# Editing a minibinder against a hydrogenase expression/formation protein

The target was a hydrogenase expression/formation protein from Planctomycetota.

Target sequence: MSRSVKKILILGVGNILLRDEGVGVRVVEKIRDEHTLPDDVEVMDGGTLGLTLIPYLEGREAVFIIDAVDRGGRPGELFRIESGDINDFYNARKLSAHQIGLREVLALSRLQDILPKRVCLFGIQPQTVDVGLDLSEPVSARLDELIEMLLEEVKGLKNPVD

Starting binder sequence: MSREEEYVERLAIAFALLAFGTAEDVAYAAIGEIFDEVEDPEELAYIYDRAEEMAERIERRERRRLRRFRQ

Here is the predicted structure of the unmutated complex.
């Protein structure tokens, strides 16, 4: 018997063994530990799962993805992308393995007509991708701000201003 | 954290990456750096042994995380 699917998914992705590349997972861990979410919001550590994530996208009204994406900006720079073109989410010259996998997940989900109407990336510019468990200082210093931006948008969905 | 503890952790993470077959170029670079910087063979053997034990724990923890997404 399947459980009911929460309307909003906050999905952290990345490799926690590669310093800043794990920031998406670290953010969702911090949300889970330090925040109380509305009943229709689910927080998920997606790690580097790739295609295994597809069933978790089905039935959602919105999916918010958190990831480190190297766009050539300043380390720690926050940005938000919402686009109908999946390729806009990872507009970088080099993609990590988990980002290639997530792009495939989104493309296949759209092909299968299960991609939510709203998919939004909350990104952060990494400083260091190297063996290690700790985030770099510039990235670590911005986690609370990133979470606040994300949660404000989640609250806006529940109380839309028309 | 001491320098020895840092080497143990870095080497363990590199071993775990290789066990999962991911980021192998980063893992090999870390291994090579440690083997070059730790010149005392007895110290290197100690670091290596501790890193293997830590890597096994990391690998088990990560496999448990991944299992949550299986039936």
């Amino acid at each position: 018997m399947s459980r009911s699917v929460k309307k909003i998914l906050i999905l952290g992705v990345g490799n926690i063994l590669l310093r800043d590349e794990g920031v998406g997972v670290r953010v969702v861990e911090k949300i889970r530990d330090e925040h109380t979410l509305p009943d229709d919001v689910e927080v998920m550590d997606g790690g580097t799962l790739g295609l295994t994530l597809i069933p978790y996208l089905e039935g959602r009204e919105a999916v918010f993805i958190i990831d480190a994406v190297d766009r050539g900006g300043r380390p720690g720079e926050l940005f938000r992308i919402e686009s109908g073109d999946i390729n806009d989410f990872y507009n970088a010259r080099k993609l990590s393995a988990h980002q290639i996998g997530l792009r495939e997940v989104l493309a296949l989900s759209r092909l299968q007509d299960i991609l939510p109407k709203r998919v939004c990336l909350f990104g952060i510019q990494p400083q260091t991708v190297d063996v290690g468990l700790d985030l770099s200082e510039p990235v670590s210093a911005r986690l609370d701000e990133l979470i606040e931006m994300l949660l404000e948008e989640v609250k806006g969905l529940k109380n839309p201003v028309d | 954290m001491s320098r020895e503890e840092e080497y143990v952790e870095r080497l363990a993470i590199a071993f775990a990456l290789l066990a999962f077959g991911t980021a192998e170029d980063v893992a090999y670079a870390a291994i090579g750096e440690i083997f070059d910087e730790v010149e005392d063979p007895e110290e290197l053997a100690y670091i290596y042994d501790r890193a293997e034990e830590m890597a096994e724990r990391i690998e088990r923890r990560e496999r448990r995380r991944l299992r949550r997404f299986r039936q």

All structures and outcomes were computational predictions, with nothing measured in a laboratory.

## 1. Ala14Phe and Leu17Asp

Both edits lay in the binder's first helix, where Ala14 grazed target Val131 and Leu17 rested against the target's Leu17 and Leu18. The candidate ranked far worse than the parent sequence and was discarded. No reliable binding arrangement emerged. Aspartate was probably costly to bury among leucines, although the bulky phenylalanine may also have interfered.

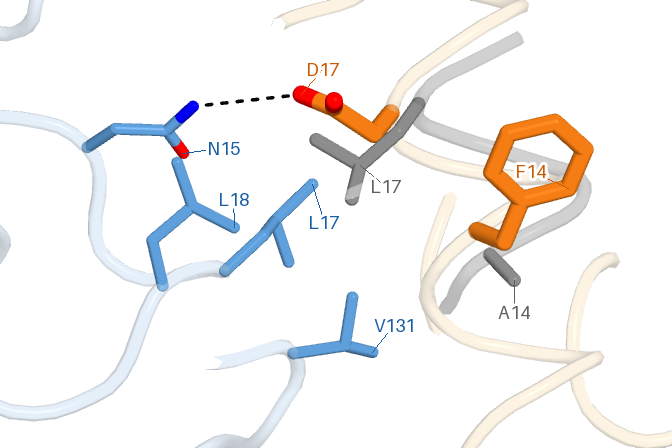
Leu17Asp and Ala14Phe, with old side chains in gray, new ones in orange, and target Asn15, Leu17, Leu18 and Val131 in blue. Here and below, any dashes link polar atoms that lie close in one sampled model; the text goes by what most predictions agree on, which may be fewer bonds.

## 2. Ile13Ser

Binder Ile13, also in helix 1, nestled against target Leu17, Val131, Gly132 and Leu133. With serine there, the candidate scored below the parent sequence and was dropped. Its placement became uncertain, suggesting that a small polar side chain could not cover this hydrophobic patch.

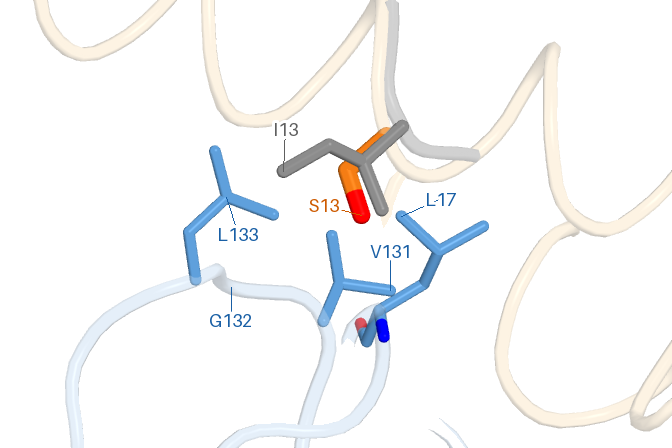
Ile13Ser, overlaid on the earlier pose, with target Leu17, Val131, Gly132 and Leu133.

## 3. Ala14Lys, Ala23Lys, Arg65Leu and Leu66Lys

Binder Ala14 brushed target Val131, and loop residue Ala23 met target Leu18. In helix 3, Arg65 formed a salt bridge with target Asp45, while Leu66 touched target Leu49. This combination ranked far worse, so the parent sequence stood. The candidate could not be placed confidently. Both removing the salt bridge and bringing lysines to nonpolar surfaces were plausible causes.

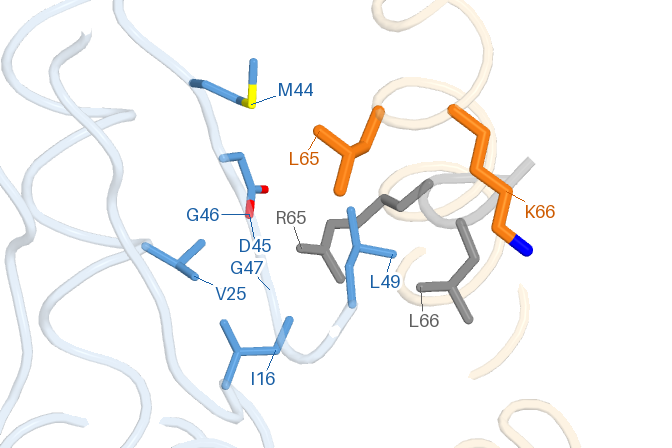
Arg65Leu and Leu66Lys near target Met44, Asp45 and Leu49.

## 4. Glu9Ile and Thr22Ser

The binder's Glu9, in helix 1, and Thr22, in the following loop, made only glancing contact with target Leu133 and Asn15, respectively. The pair of edits scored below the parent sequence and was not kept. The modelled complex was unreliable, which such light original contacts did little to explain.

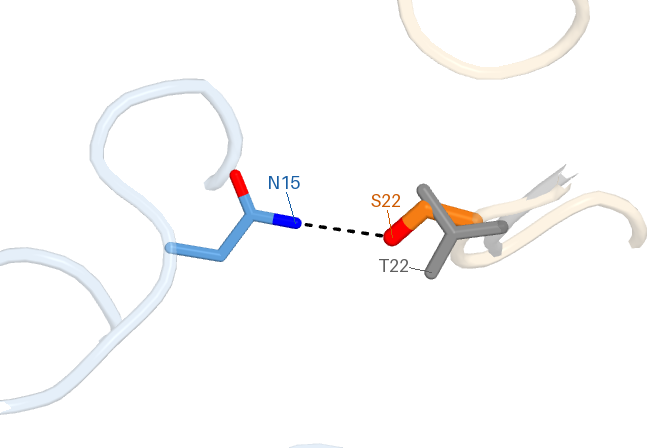
Thr22Ser beside target Asn15.

## 5. Ile13Val and Val26Lys

Binder Ile13 covered target Leu17, Val131, Gly132 and Leu133, whereas Val26 in helix 2 only skimmed target Leu18, Asp130 and Val131. The candidate ranked better and became the parent sequence.

Val13 retained the same partners, Lys26 hydrogen-bonded to the backbone of target Val129, and binder Leu17 gained contact with target Val131. Binder Glu9 also came near the like-charged target Asp134. Unlike serine, valine apparently preserved the hydrophobic fit, while lysine's reach may have added a polar anchor.

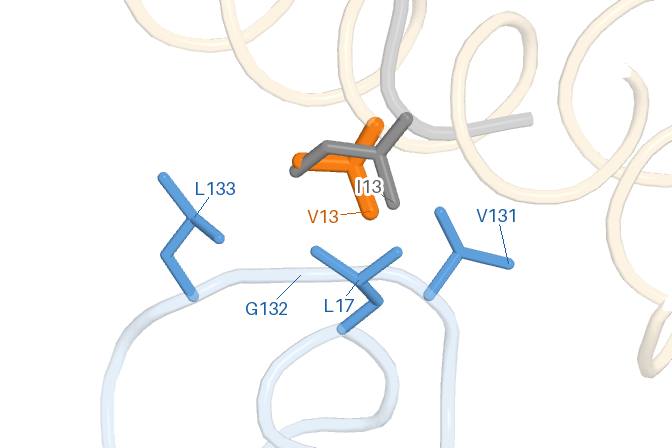
Ile13Val among target Leu17, Val131, Gly132 and Leu133.

## 6. Thr22Gln and Phe69Tyr

Binder Thr22 scarcely reached target Asn15, and Phe69 in helix 3 lay across target Met44, Asp45 and Leu49. Together the edits scored above the parent sequence, and both were carried forward.

The longer Gln22 hydrogen-bonded to target Asn15. Tyr69 lay against target Met44, Leu49 and Tyr56, and its own backbone hydrogen-bonded to that tyrosine. Either the amide pairing or the reseated ring could have supplied the gain.

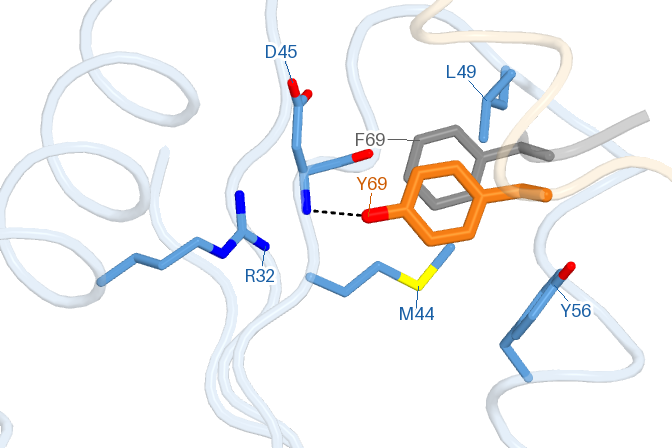
Phe69Tyr with target Met44, Asp45, Leu49 and Tyr56.

## 7. Gln22Lys and Leu66Met

Binder Gln22 held the hydrogen bond to target Asn15, while Leu66 now only brushed target Leu49. Ranking worse than the parent sequence, this candidate was set aside. Lys22 bonded to target Thr48 instead, and Met66 found no consistent partner. The exchanged hydrogen bond may have been a poor substitute, though methionine's effect could not be separated.

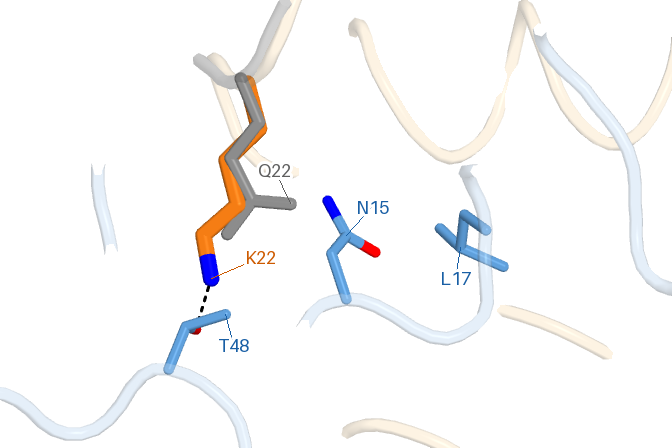
Gln22Lys near target Asn15, Leu17 and Thr48.

## 8. Tyr28Arg, Glu42Gly, Leu66Glu and Arg70Leu

Binder Tyr28 in helix 2 and Glu42 and Arg70 in helix 3 lacked lasting target contacts, and Leu66 grazed target Leu49. The result ranked better, and all four edits entered the parent sequence.

Arg28 and Gly42 remained off the interface, while Glu66 and Leu70 lightly touched target Leu49 and Thr52, respectively. Elsewhere, binder Phe20 settled against target Leu17. These modest changes offered no clear explanation.

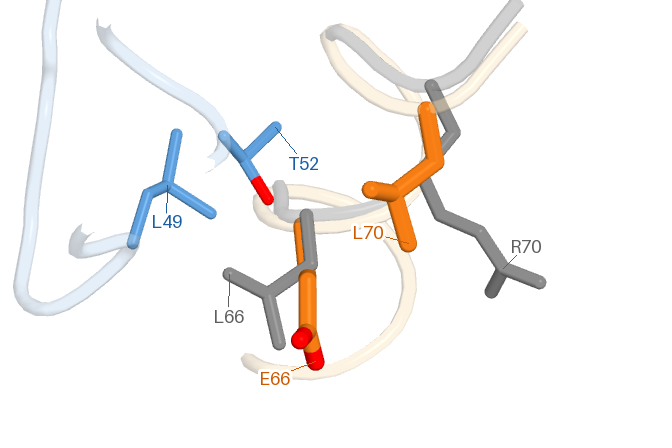
Leu66Glu and Arg70Leu beside target Leu49 and Thr52.

## 9. Ala30Ile

In the binder's second helix, Ala30 sat against target Val131. Isoleucine here scored far below the parent sequence and was rejected. Ile30 still touched that valine, but binder Arg10 lost its salt bridge to target Asp130 and both its hydrogen bond and packing with target Val131. A new salt bridge between binder Arg61 and target Glu29 did not compensate. The extra bulk probably shifted a closely fitted interface.

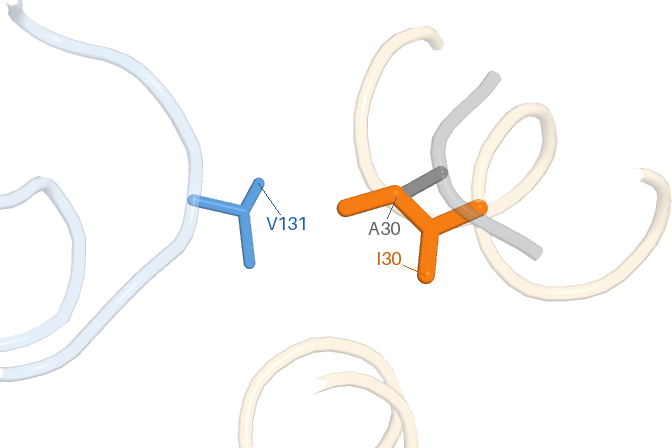
Ala30Ile beside target Val131.

## 10. Glu9Gln, Ile58Ala, Arg68Tyr and Leu70Phe

Binder Glu9 leaned on target Leu133 near Asp134. In helix 3, Ile58 and Leu70 skimmed target Leu17 and Thr52, respectively, and Arg68 paired with target Asp45 close to target Arg32. The candidate ranked far worse, leaving the parent sequence unchanged.

Gln9 still met target Leu133, but the other edited residues disengaged, and binder Glu62 lost target Ile16. Lost packing and charge pairing along helix 3 likely outweighed any relief from like-charge repulsion.

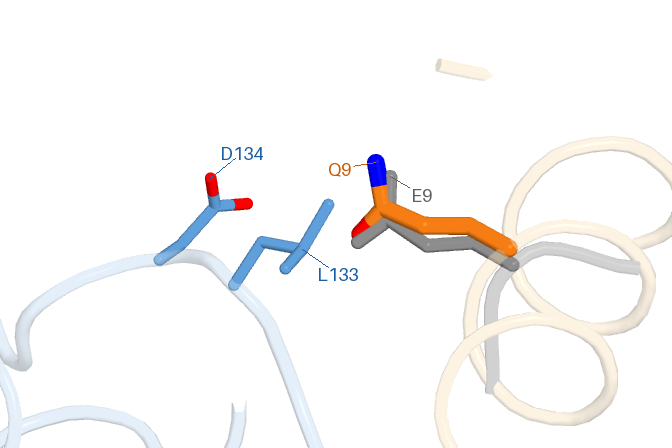
Glu9Gln with target Leu133 and Asp134.

## 11. Glu9Asp, Leu17Lys, Tyr69Phe and Leu70Met

Binder Glu9 touched target Leu133, binder Leu17 contacted target Leu17, Leu18 and Val131, and Leu70 grazed target Thr52. Besides its ring packing, binder Tyr69 made side-chain or backbone hydrogen bonds with target Arg32, Asp45 and Tyr56. These edits scored far below the parent sequence and were abandoned.

No dependable complex was predicted. Because phenylalanine had previously been tolerated at position 69, a charge at position 17 was the likelier cause, echoing candidate 1.

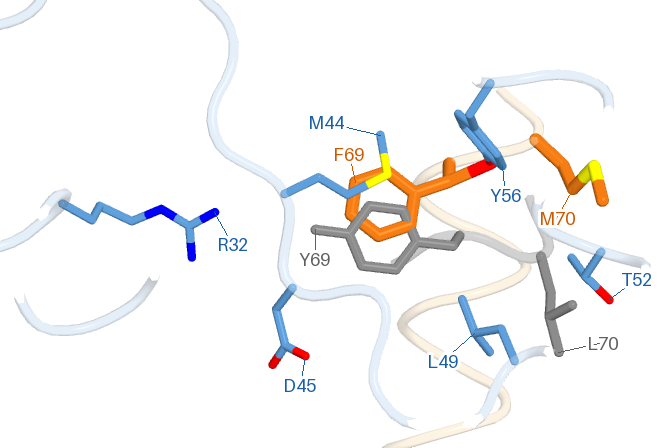
Tyr69Phe and Leu70Met near target Arg32, Asp45, Thr52 and Tyr56.

## 12. Arg61Tyr and Arg65Met

On the binder's third helix, Arg61 lay near the similarly charged target Arg26, and Arg65 bridged to target Asp45. Replacing both produced a candidate that ranked far worse than the parent sequence and went no further. Tyr61 and Met65 only brushed target Glu29 and Asp45, respectively. As in candidate 3, the missing salt bridge was a likely contributor.

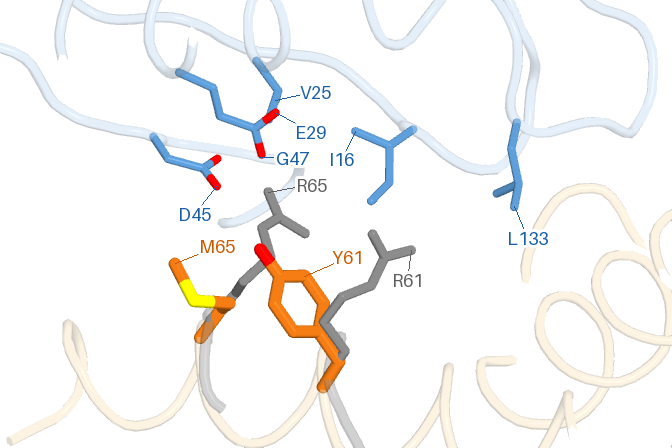
Arg65Met and Arg61Tyr near target Glu29 and Asp45.

## 13. Phe20Leu

Binder Phe20, in helix 1, pressed against target Leu17. Leucine scored above the parent sequence and was adopted. Leu20 made only slight contact with target Leu17, but binder Ile58 now rested more fully against that residue. Removing the ring may have let helix 3 approach more closely.

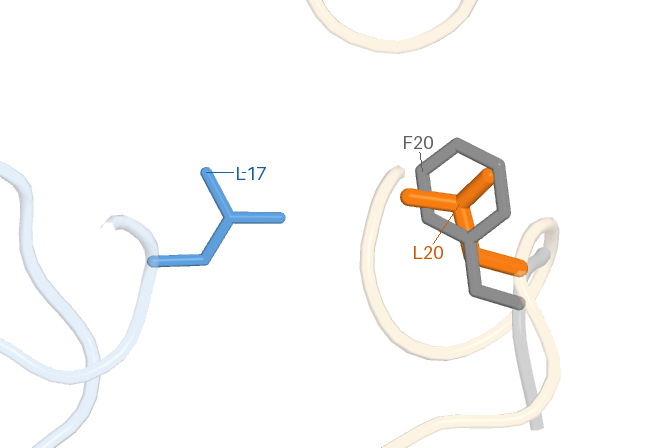
Phe20Leu beside target Leu17.

## 14. Val13Ile, Ala27Gly, Glu66Asp and Tyr69Trp

Binder Val13 occupied the patch around target Val131, which Ala27 in helix 2 grazed. Glu66 skimmed target Leu49, and Tyr69 covered target Met44, Asp45, Leu49 and Tyr56. Scoring far below the parent sequence, the candidate was discarded.

Ile13 kept its partners, Gly27 stayed peripheral, and Asp66 leaned on target Leu49. Trp69 hydrogen-bonded to the backbone of target Asp45 but stopped packing against Tyr56. Binder Glu9, Leu17 and Lys26 lost their respective contacts with target Leu133, Val131 and Val129. Larger side chains or a helix loosened by glycine could have disturbed the fit.

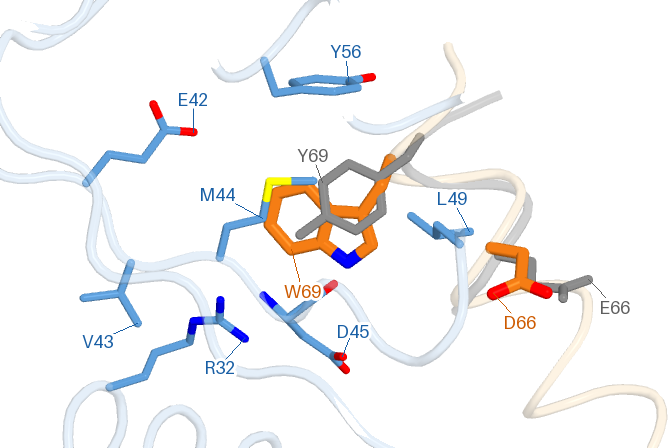
Tyr69Trp and Glu66Asp with target Met44, Asp45, Leu49 and Tyr56.

## 15. Arg10Gly

Arg10 in the binder's first helix formed a salt bridge with target Asp130, lay along target Val131 and hydrogen-bonded to its backbone. The glycine candidate ranked worse, so the parent sequence kept arginine. Only a faint contact with target Val131 survived, suggesting that arginine's charge and long side chain had been useful.

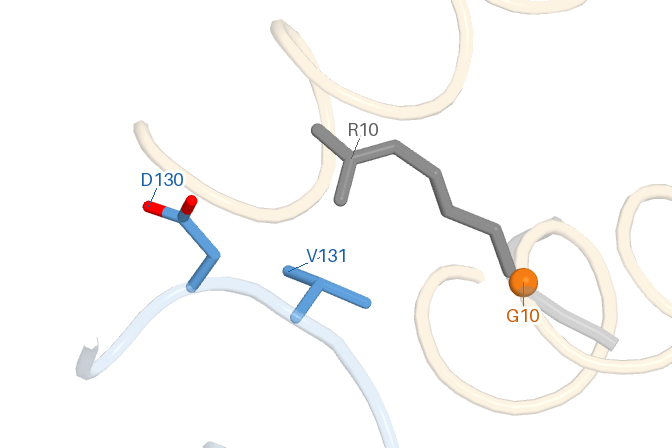
Arg10Gly beside target Asp130 and Val131.

## 16. Arg10Leu, Gln22Tyr, Ile58Val and Arg65Glu

Binder Arg10 and Arg65 paired with target Asp130 and Asp45, respectively, Gln22 bonded to target Asn15, and Ile58 met target Leu17. The candidate scored far below the parent sequence and was rejected. Its position on the target was unresolved, plausibly because both salt bridges were removed and Glu65 would have faced another negative charge.

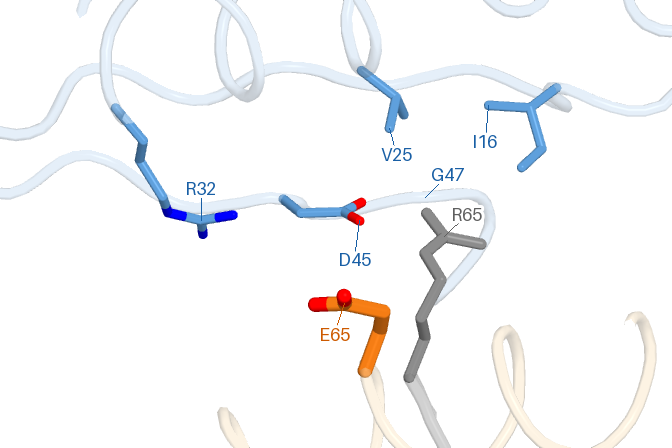
Arg65Glu near target Ile16, Arg32 and Asp45.

## The final design and the target's preferences

Candidate 13 was the best overall and ranked far better than the start, with a confidently predicted interface. It carried Ile13Val, Phe20Leu, Thr22Gln, Val26Lys, Tyr28Arg, Glu42Gly, Leu66Glu, Phe69Tyr and Arg70Leu.

Final sequence: MSREEEYVERLAVAFALLALGQAEDKARAAIGEIFDEVEDPGELAYIYDRAEEMAERIERRERRRERRYLQ

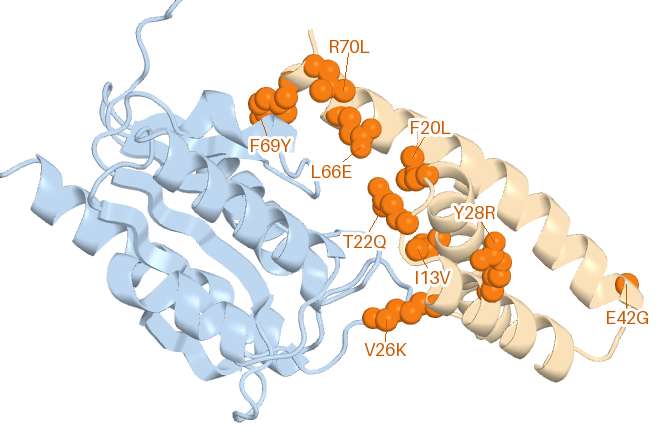
The final complex, with the target in pale blue, the binder in pale orange and side chains changed from the start as orange spheres.

The predictions favored moderately sized aliphatic residues at binder positions 13, 17, 20 and 58, around the hydrophobic surface containing target Leu17 and Val131. Small alanines fitted at positions 23 and 30, and an aromatic ring at 69 covered target Met44, Leu49 and Tyr56. Around this packing, they favored arginines at 10 and 65 facing target Asp130 and Asp45, supported by Arg68, and hydrogen bonds from Gln22 and Lys26 to target Asn15 and the Val129 backbone.

Single edits argued against serine at 13, glycine at 10, phenylalanine at 20 and especially added bulk at 30. Combined edits suggested, less directly, avoiding a charge at 17 or the loss of the positive charge at 65.